Recognition of a Mobilization Protein by a Nanobody

The target was a mobilization protein, or possibly one domain of it. The site lay on its helices, where basic side chains were interspersed with aromatic and aliphatic ones.

Target sequence: MDIELLHIKCKESTRKAFNEYKRQVDVRLFPFDKGLHENLKAQMFQDIGMSVTKYFVNNYSLSLEQLKYLDNTLNEYKMLAGKTADNYSKRHFNI

Starting nanobody (VHH) sequence: DVQLVESGGGLVNPGGSLRLSCAASGRSFSKRVMGWFRQAPGKEREFVVAISSDGSTKDAVSLEGRFTISRDNAKNTVYLQINSLRPEDTAVYYCASSDESTPYMFPDEYYFDYWGQGTLVTVSS

Here is the predicted structure of the unmutated complex.
């Protein structure tokens, strides 16, 4: 498994997921609150995980060790995305 | 509790160079991602360059490598070297810092947790 490519795909997916988070906040039908924020964060985590995992499973035969590395790396990018969304929420909505 | 103070801004001629400094307070400076952003009048804040804890850097491609970041962990200070200055580089330059929990650099303003008040760079036309 190409580690450099893994980080490239994770960064692309994180950017795309955070852009979708911002778009959903912008077009919301209800007041932005902590509940909506947490729901949108959960959607980011799912989107990042699904897009990267699907790419590598479809294009590589991954060992158990490589799957563990992939999962650990994904969790770190999900934490990065969550922090980024938390900072957005705090700056614009104080939540 | 991180505080960031930029300095070194001023008026410069086109083609000149300028070095900005950002003094950081607080613990764990060496573990943080440090970055520079800028905001020109009437424009949105934009990413300029950042440096991770391991010294890896990422710059904005549109700036053609004219902006170089460095850090001095002993002095808790980050620097921005600006070369070949152009009138469009006129902006308030902001120093920014992550907290220590995020190991990967993400060149987005919402990634950064702490911000300085900015230092003005004016390039005469």
């Amino acid at each position: 498994m190409d580690i450099e490519l893994l980080h490239i795909k994770c960064k692309e997916s994180t950017r795309k997921a955070f852009n979708e988070y911002k778009r959903q906040v912008d077009v919301r039908l209800f007041p932005f609150d902590k509940g909506l924020h947490e729901n949108l964060k959960a959607q980011m985590f799912q989107d990042i995980g699904m897009s990267v995992t699907k790419y590598f499973v479809n294009n590589y035969s991954l060992s158990l060790e490589q799957l563990k590395y992939l999962d650990n790396t994904l969790n770190e990018y999900k934490m990065l995305a969550g922090k980024t969304a938390d900072n957005y929420s705090k700056r614009h909505f104080n939540i | 509790d991180v505080q960031l103070v930029e300095s070194g801004g001023g008026l410069v001629n086109p083609g000149g160079s300028l070095r900005l400094s950002c003094a950081a307070s607080g613990r764990s400076f060496s573990k943080r991602v440090m970055g520079w952003f800028r905001q020109a009048p009437g424009k949105e804040r934009e990413f300029v360059v950042a440096i991770s804890s391991d010294g890896s850097t990422k710059d904005a491609v549109s700036l053609e490598g004219r902006f170089t970041i460095s850090r001095d962990n002993a002095k808790n200070t980050v620097y921005l070297q600006i070369n070949s200055l152009r009138p469009e580089d006129t902006a308030v330059y902001y120093c920014a810092s992550s907290d220590e929990s995020t190991p990967y650099m993400f060149p987005d303003e919402y990634y950064f947790d702490y911000w300085g008040q900015g230092t003005l760079v004016t390039v005469s036309s």

Residues are numbered sequentially along each chain, without an antibody numbering scheme. Every structure and outcome here was a computational prediction, and none came from an experiment.

The starting nanobody engaged the site mainly through its CDR3 loop, where the substitutions lay unless otherwise noted. Each variant was compared with the parent sequence, meaning the best design up to that point.

The first variant, F106I with F112S and D113H, was strongly disfavored by the calculation. Binder F106 had rested against target T14, R15 and T84, while F112 only grazed the target. Binder D113 had formed a salt bridge with target K83 and a hydrogen bond with N87. No reliable pose emerged, so the combined loss of aromatic surface and negative charge was only a plausible explanation.

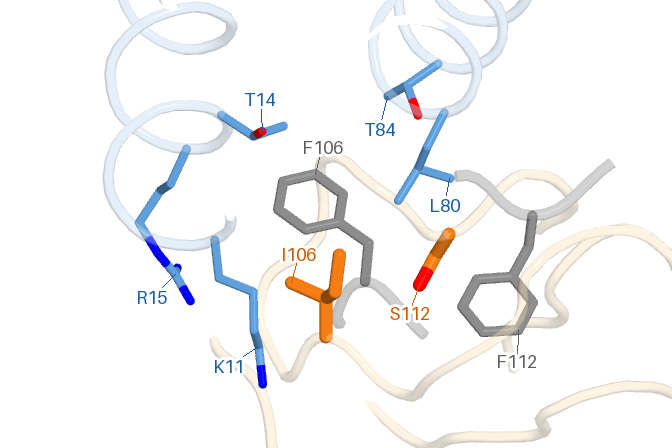
F106I and F112S near target T14, R15 and T84, with old side chains gray, new ones orange and target residues blue. The close-ups each come from a single predicted structure, whose polar contacts are dashed; the text goes by what most predictions agree on, which may be fewer bonds.

With T102I, E109F and D113Y, predicted affinity decreased sharply. Binder T102 had made little contact, but E109 and D113 had paired with target R91 and K83. Aromatic rings cannot form these salt bridges, which may explain why the nanobody could no longer be placed with confidence.

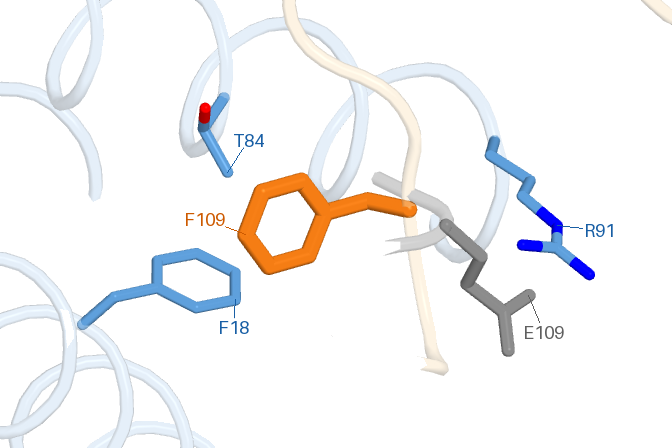
E109F with target F18, T84 and R91.

The pair Y104N and F106E scored below the parent sequence. Binder Y104 had lain against target H7, E76 and Y77, hydrogen bonding to E76. The new arrangement was uncertain, but two large rings had given way to smaller polar groups, probably leaving less surface to bury.

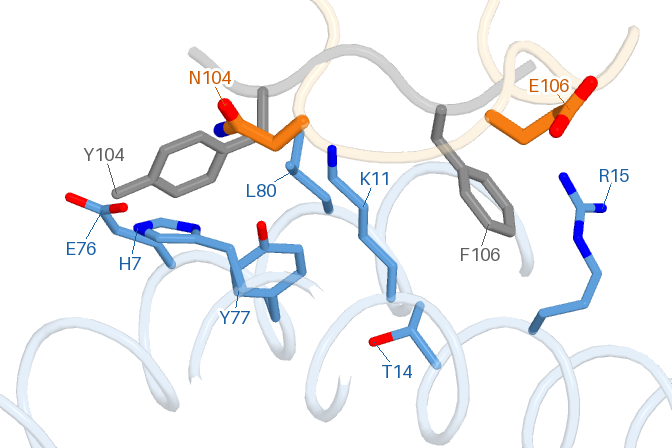
Y104N and F106E with target H7, T14, R15, E76 and Y77.

The predicted effect of T102I with Y110V was strongly negative. Binder Y110 had nestled among target F18, Y88, R91 and H92, with a hydrogen bond to H92 and a backbone hydrogen bond to N87. A short, branched valine seemed unlikely to span that surface, although no dependable model was available to show it.

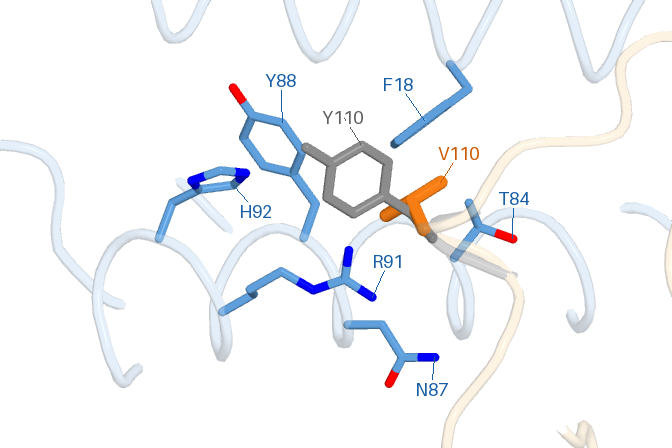
Y110V, overlaid on the parent's pose, with target F18, Y88, R91 and H92.

Combining E109Y with Y111E decreased predicted affinity and left the binding mode unresolved. The first substitution removed the acidic partner of target R91. The second put a charge where binder Y111 had touched target L80, a nonpolar residue that offers a carboxylate little compensation for lost water.

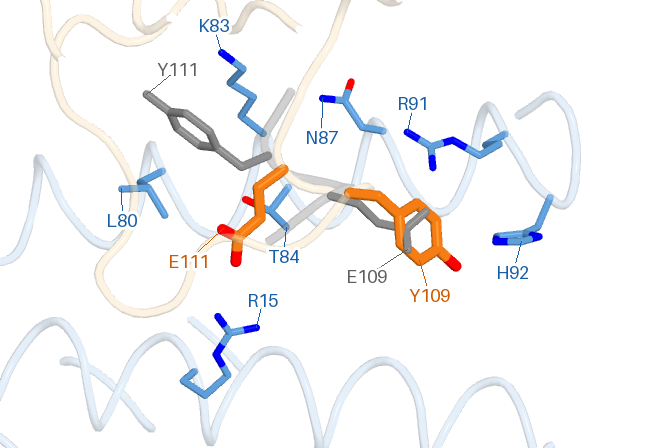
E109Y and Y111E, overlaid on the parent's pose, with target L80, K83 and R91.

A variant carrying Y110M and D113T scored far below the parent sequence. Methionine lacked the ring and hydroxyl that tyrosine had presented around target F18 and H92, and threonine lacked the charge to pair with target K83. Either loss could have contributed, and the new contacts could not be established.

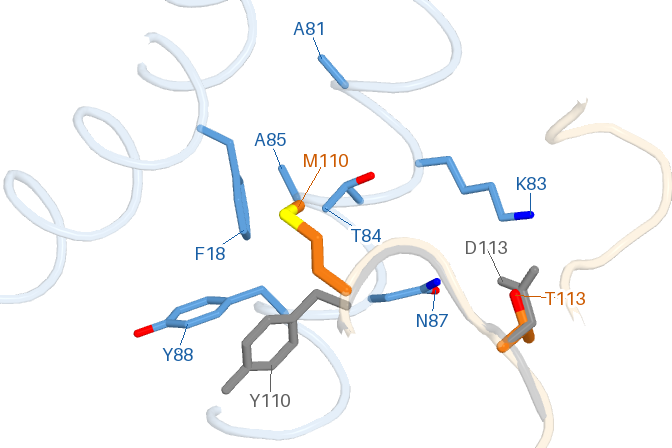
Y110M and D113T, overlaid on the parent's pose, with target F18, K83, N87 and Y88.

The calculation heavily disfavored T102E with F112T. Binder T102 had only brushed target L80 and K83, and F112 had done the same at N87 and R91. Such slight contacts did not explain the result, and no convincing pose was found. An effect on the shape of the loop was one possibility.

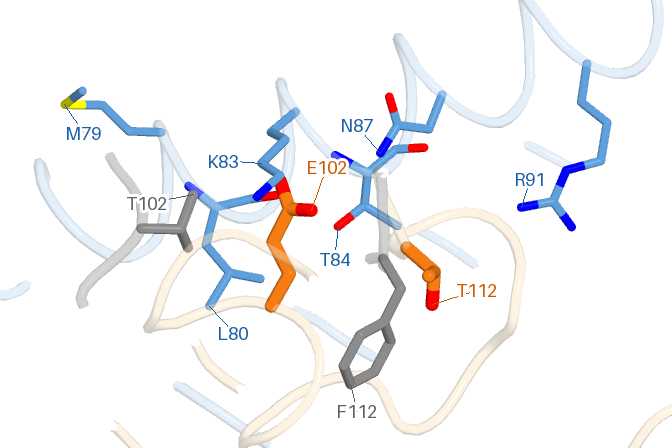
T102E and F112T, overlaid on the parent's pose, with target L80, K83, N87 and R91.

For D108Q with Y111E, the predicted effect was large and negative. Binder D108 had sat against target R15 and F18, forming a salt bridge with the arginine that neutral glutamine could not reproduce. Glutamate again replaced the ring beside target L80. The placement was unreliable, and the two effects could not be separated.

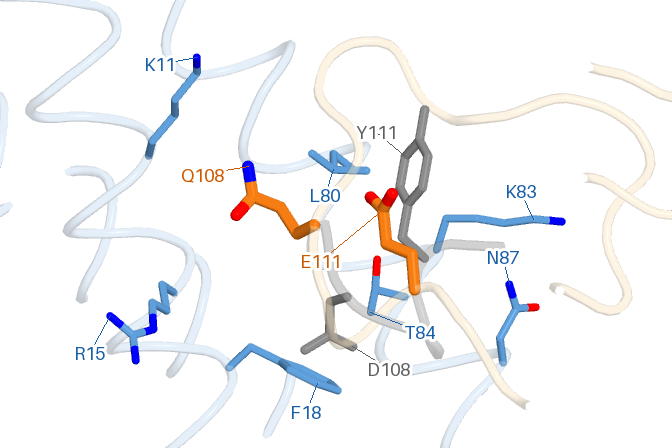
D108Q and Y111E with target R15, F18, L80 and K83.

Predicted affinity decreased with Y104I and Y110F. The substitutions removed the tyrosine hydroxyls, at positions that had hydrogen bonded to target E76 and H92. Keeping a ring at binder position 110 did not secure a well-defined complex in this pairing, though the isoleucine might equally have been responsible.

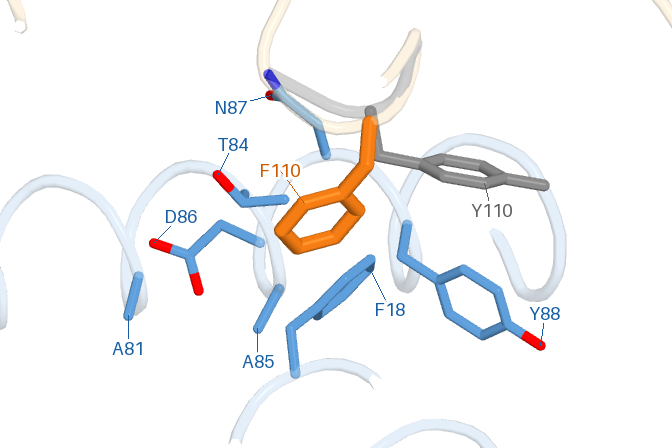
Y110F, overlaid on the parent's pose, with target F18, N87 and Y88.

The combination of S52T in CDR2, P103D and Y104L was favored by the calculation and became the parent sequence. Binder L104 gave up the tyrosine's contact with target H7 and its hydrogen bond to E76, but still touched E76 and Y77 and now reached L80. Leucine may have suited this partly nonpolar patch, and the hydrogen bond was evidently dispensable here. Neither T52 nor D103 made steady contact, although replacing a proline could have altered the loop, so the gain belonged to the set.

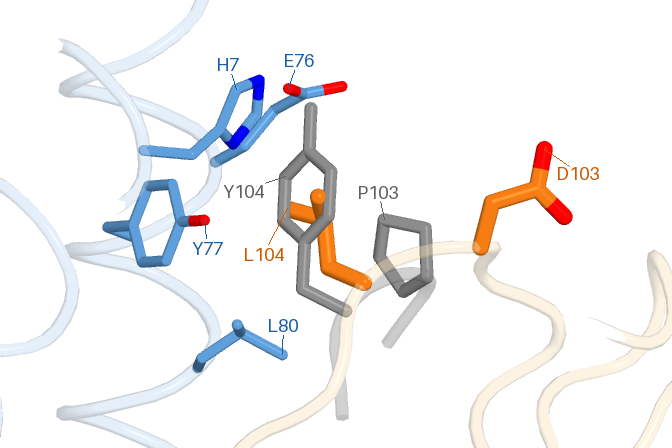
Y104L and P103D with target H7, E76, Y77 and L80.

Against this new parent, E100D with Y110K scored far lower. Binder E100 had leaned on target K83, and aspartate shortened its reach. Lysine put a positive charge in place of the ring beside target R91, where repulsion would be expected, but the model was too uncertain to confirm it.

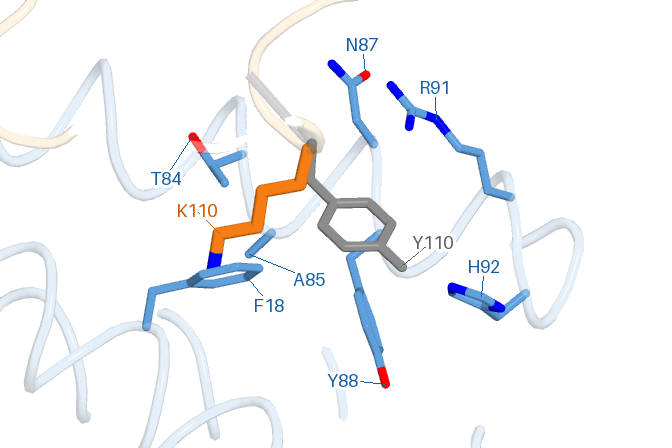
Y110K, overlaid on the parent's pose, with target F18, Y88, R91 and H92.

Pairing E100D with P107R also decreased predicted affinity steeply, with no settled pose. The backbone of binder P107 had hydrogen bonded to target R15. Arginine may have loosened the turn that presented this backbone or repelled R15, although E100D, shared with the previous variant, could not be excluded as a cause.

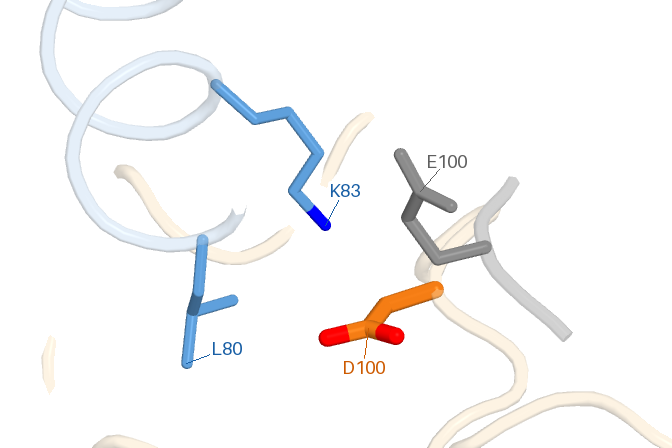
E100D with target L80 and K83.

The predicted effect of R32Y in CDR1 with Y111F was positive, and both were carried forward. Binder position 32 had no persistent target contact before or after, and F111 touched target L80 and K83 just as tyrosine had. Elsewhere, binder L104 lost contact with L80, and binder K58 came close to the like charge of target K11. These contacts did not explain the gain, though removing an arginine might have helped the approach to a basic site.

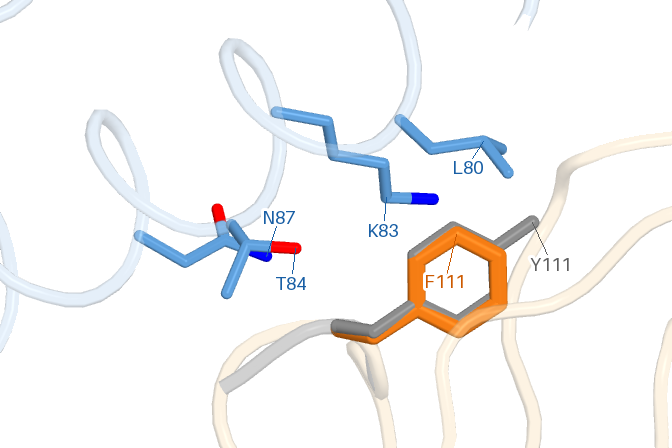
Y111F with target L80, K83, T84 and N87.

The double substitution F106L and F112L was strongly disfavored by the calculation. In the parent, binder F106 covered target T14, R15, F18 and T84, and the backbone of F112 hydrogen bonded to target R91. The leucines preserved hydrophobicity but gave no trustworthy pose, suggesting that the size or flatness of at least one ring mattered.

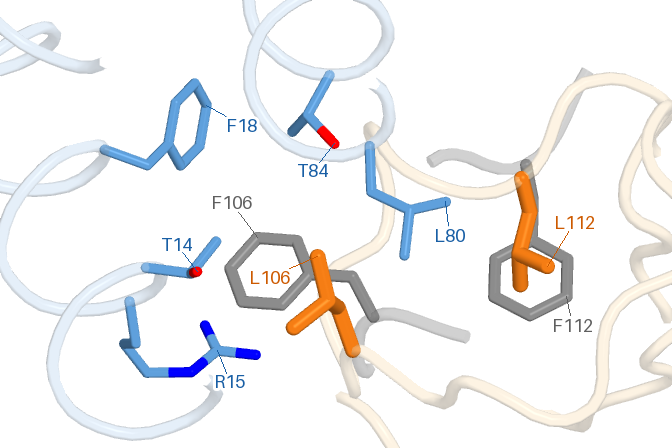
F106L and F112L with target T14, R15, F18 and T84.

With D99E, M105K and P107N, predicted affinity fell a long way. Binder D99 had formed a salt bridge with target K83, M105 had skimmed L80, and P107 had supplied the backbone hydrogen bond to R15. A longer acid, an added positive charge and the loss of proline could each have disturbed the loop, whose position was left undetermined.

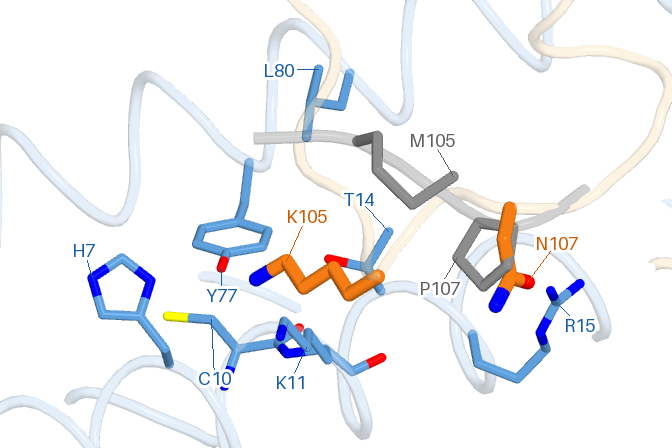
M105K and P107N, overlaid on the parent's pose, with target K11, R15 and L80.

Restoring two original tyrosines through L104Y and F111Y scored below the parent sequence. Binder Y104 touched target H7 and E76, whereas leucine had touched E76 and Y77. Position 111 kept its contacts with target L80 and K83. The result supported L104 and F111 as a pair, perhaps because side chains without hydroxyls were easier to bury here.

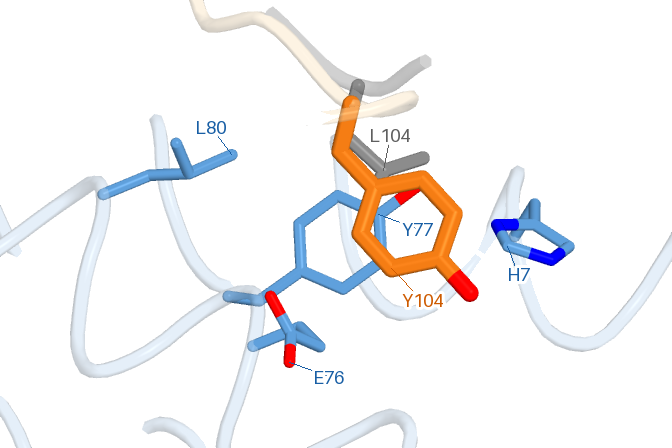
L104Y with target H7, E76, Y77 and L80.

The predicted effect of E109K with Y110Q was severely negative. Binder E109 by then made only marginal contact with target R91, but lysine reversed the charge beside it. Glutamine removed the ring that had lain among target F18, T84, N87, Y88, R91 and H92. Both were plausible liabilities, though no clear binding geometry was obtained.

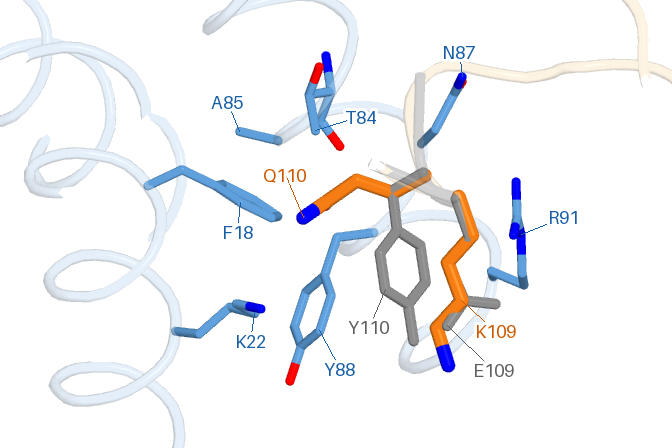
Y110Q and E109K, overlaid on the parent's pose, with target F18, Y88 and R91.

Predicted affinity increased with V33T in CDR1, K58D in CDR2 and E100V, which together formed the next parent sequence. Binder D58 turned a like-charge encounter with target K11 into a salt bridge. V100 settled against target K83, which glutamate had only grazed in the parent, presumably using the lysine's hydrocarbon stem. Binder T33 stayed out of steady contact, and a hydrogen bond from binder S98 to K83 was lost. The charge reversal was an attractive explanation, but it was not tested alone.

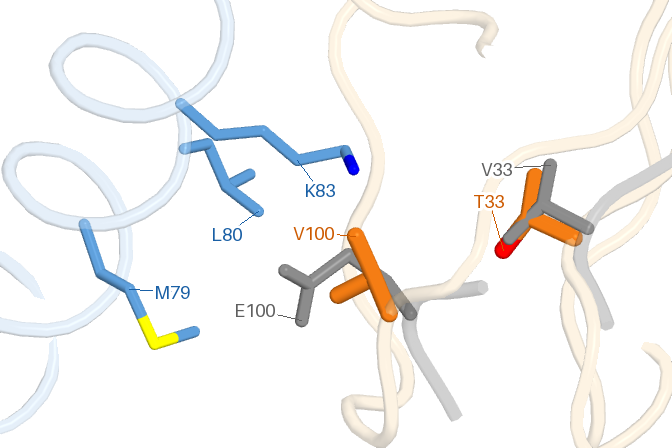
E100V and V33T with target M79, L80 and K83.

A variant with Y110L, F111Q and D113H scored far below that parent, and its pose shifted. Binder L110 left target Y88, R91 and H92 for T14 and R15, while still touching F18 and T84. Q111 retained only a slight contact with target L80. H113 touched K83 and hydrogen bonded to T84, without the former salt bridge or the bond to N87. Binder V100 gained contacts with target M79 and L80, but these apparently did not offset the losses, which included the salt bridge from binder D58 to target K11.

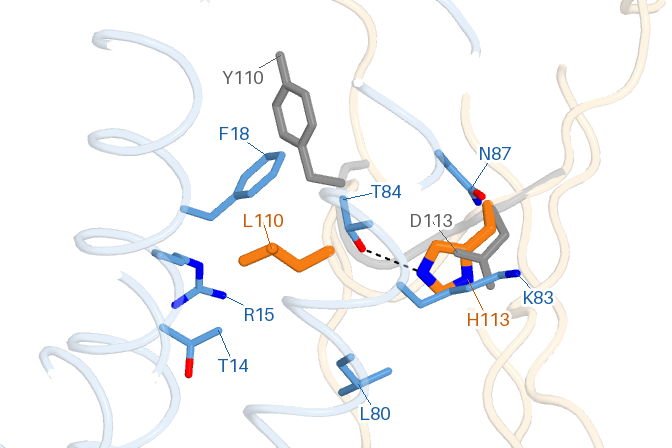
Y110L and D113H, with the old binder overlaid on the new pose, near target R15, F18, K83 and T84.

The best design therefore carried R32Y, V33T, S52T, K58D, E100V, P103D, Y104L and Y111F. It scored far above the starting nanobody, and its interface was predicted with confidence.

Final sequence: DVQLVESGGGLVNPGGSLRLSCAASGRSFSKYTMGWFRQAPGKEREFVVAITSDGSTDDAVSLEGRFTISRDNAKNTVYLQINSLRPEDTAVYYCASSDVSTDLMFPDEYFFDYWGQGTLVTVSS

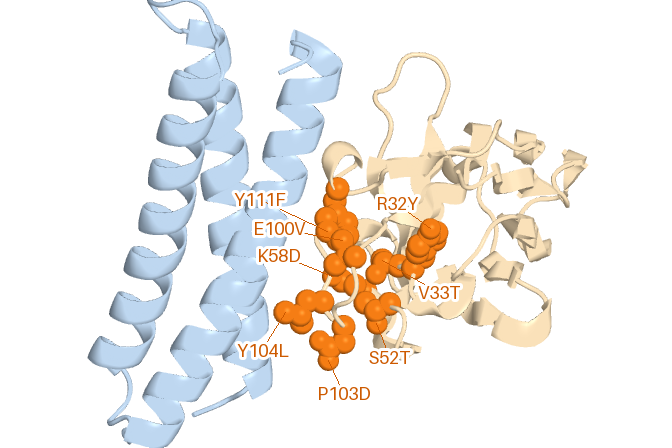
The final complex, with the target pale blue, the binder pale orange and side chains that differ from the start as orange spheres.

Taken together, the predictions favored an aromatic and aliphatic binding surface accompanied by well-placed acids. Binder F106 covered the patch around target T14, R15 and F18, while Y110 extended from F18 to Y88, R91 and H92 and hydrogen bonded to H92. Aspartates at binder positions 58, 108 and 113 paired with target K11, R15 and K83, and P107 presented its backbone to R15. Nonpolar side chains suited the remainder, with binder L104 against target H7, E76 and Y77, F111 against L80 and K83, and V100 against K83. Acid was not a match everywhere, since binder D103 ended up near the like charge of target E76.

The calculation disfavored every variant that replaced F106, P107, D108, Y110, F112 or D113, as well as those that put a polar, nonaromatic residue at position 111 or added positive charge to CDR3. Because substitutions always came in groups, these preferences were inferences, best supported at Y110, D113 and F106, where several different replacements were tried.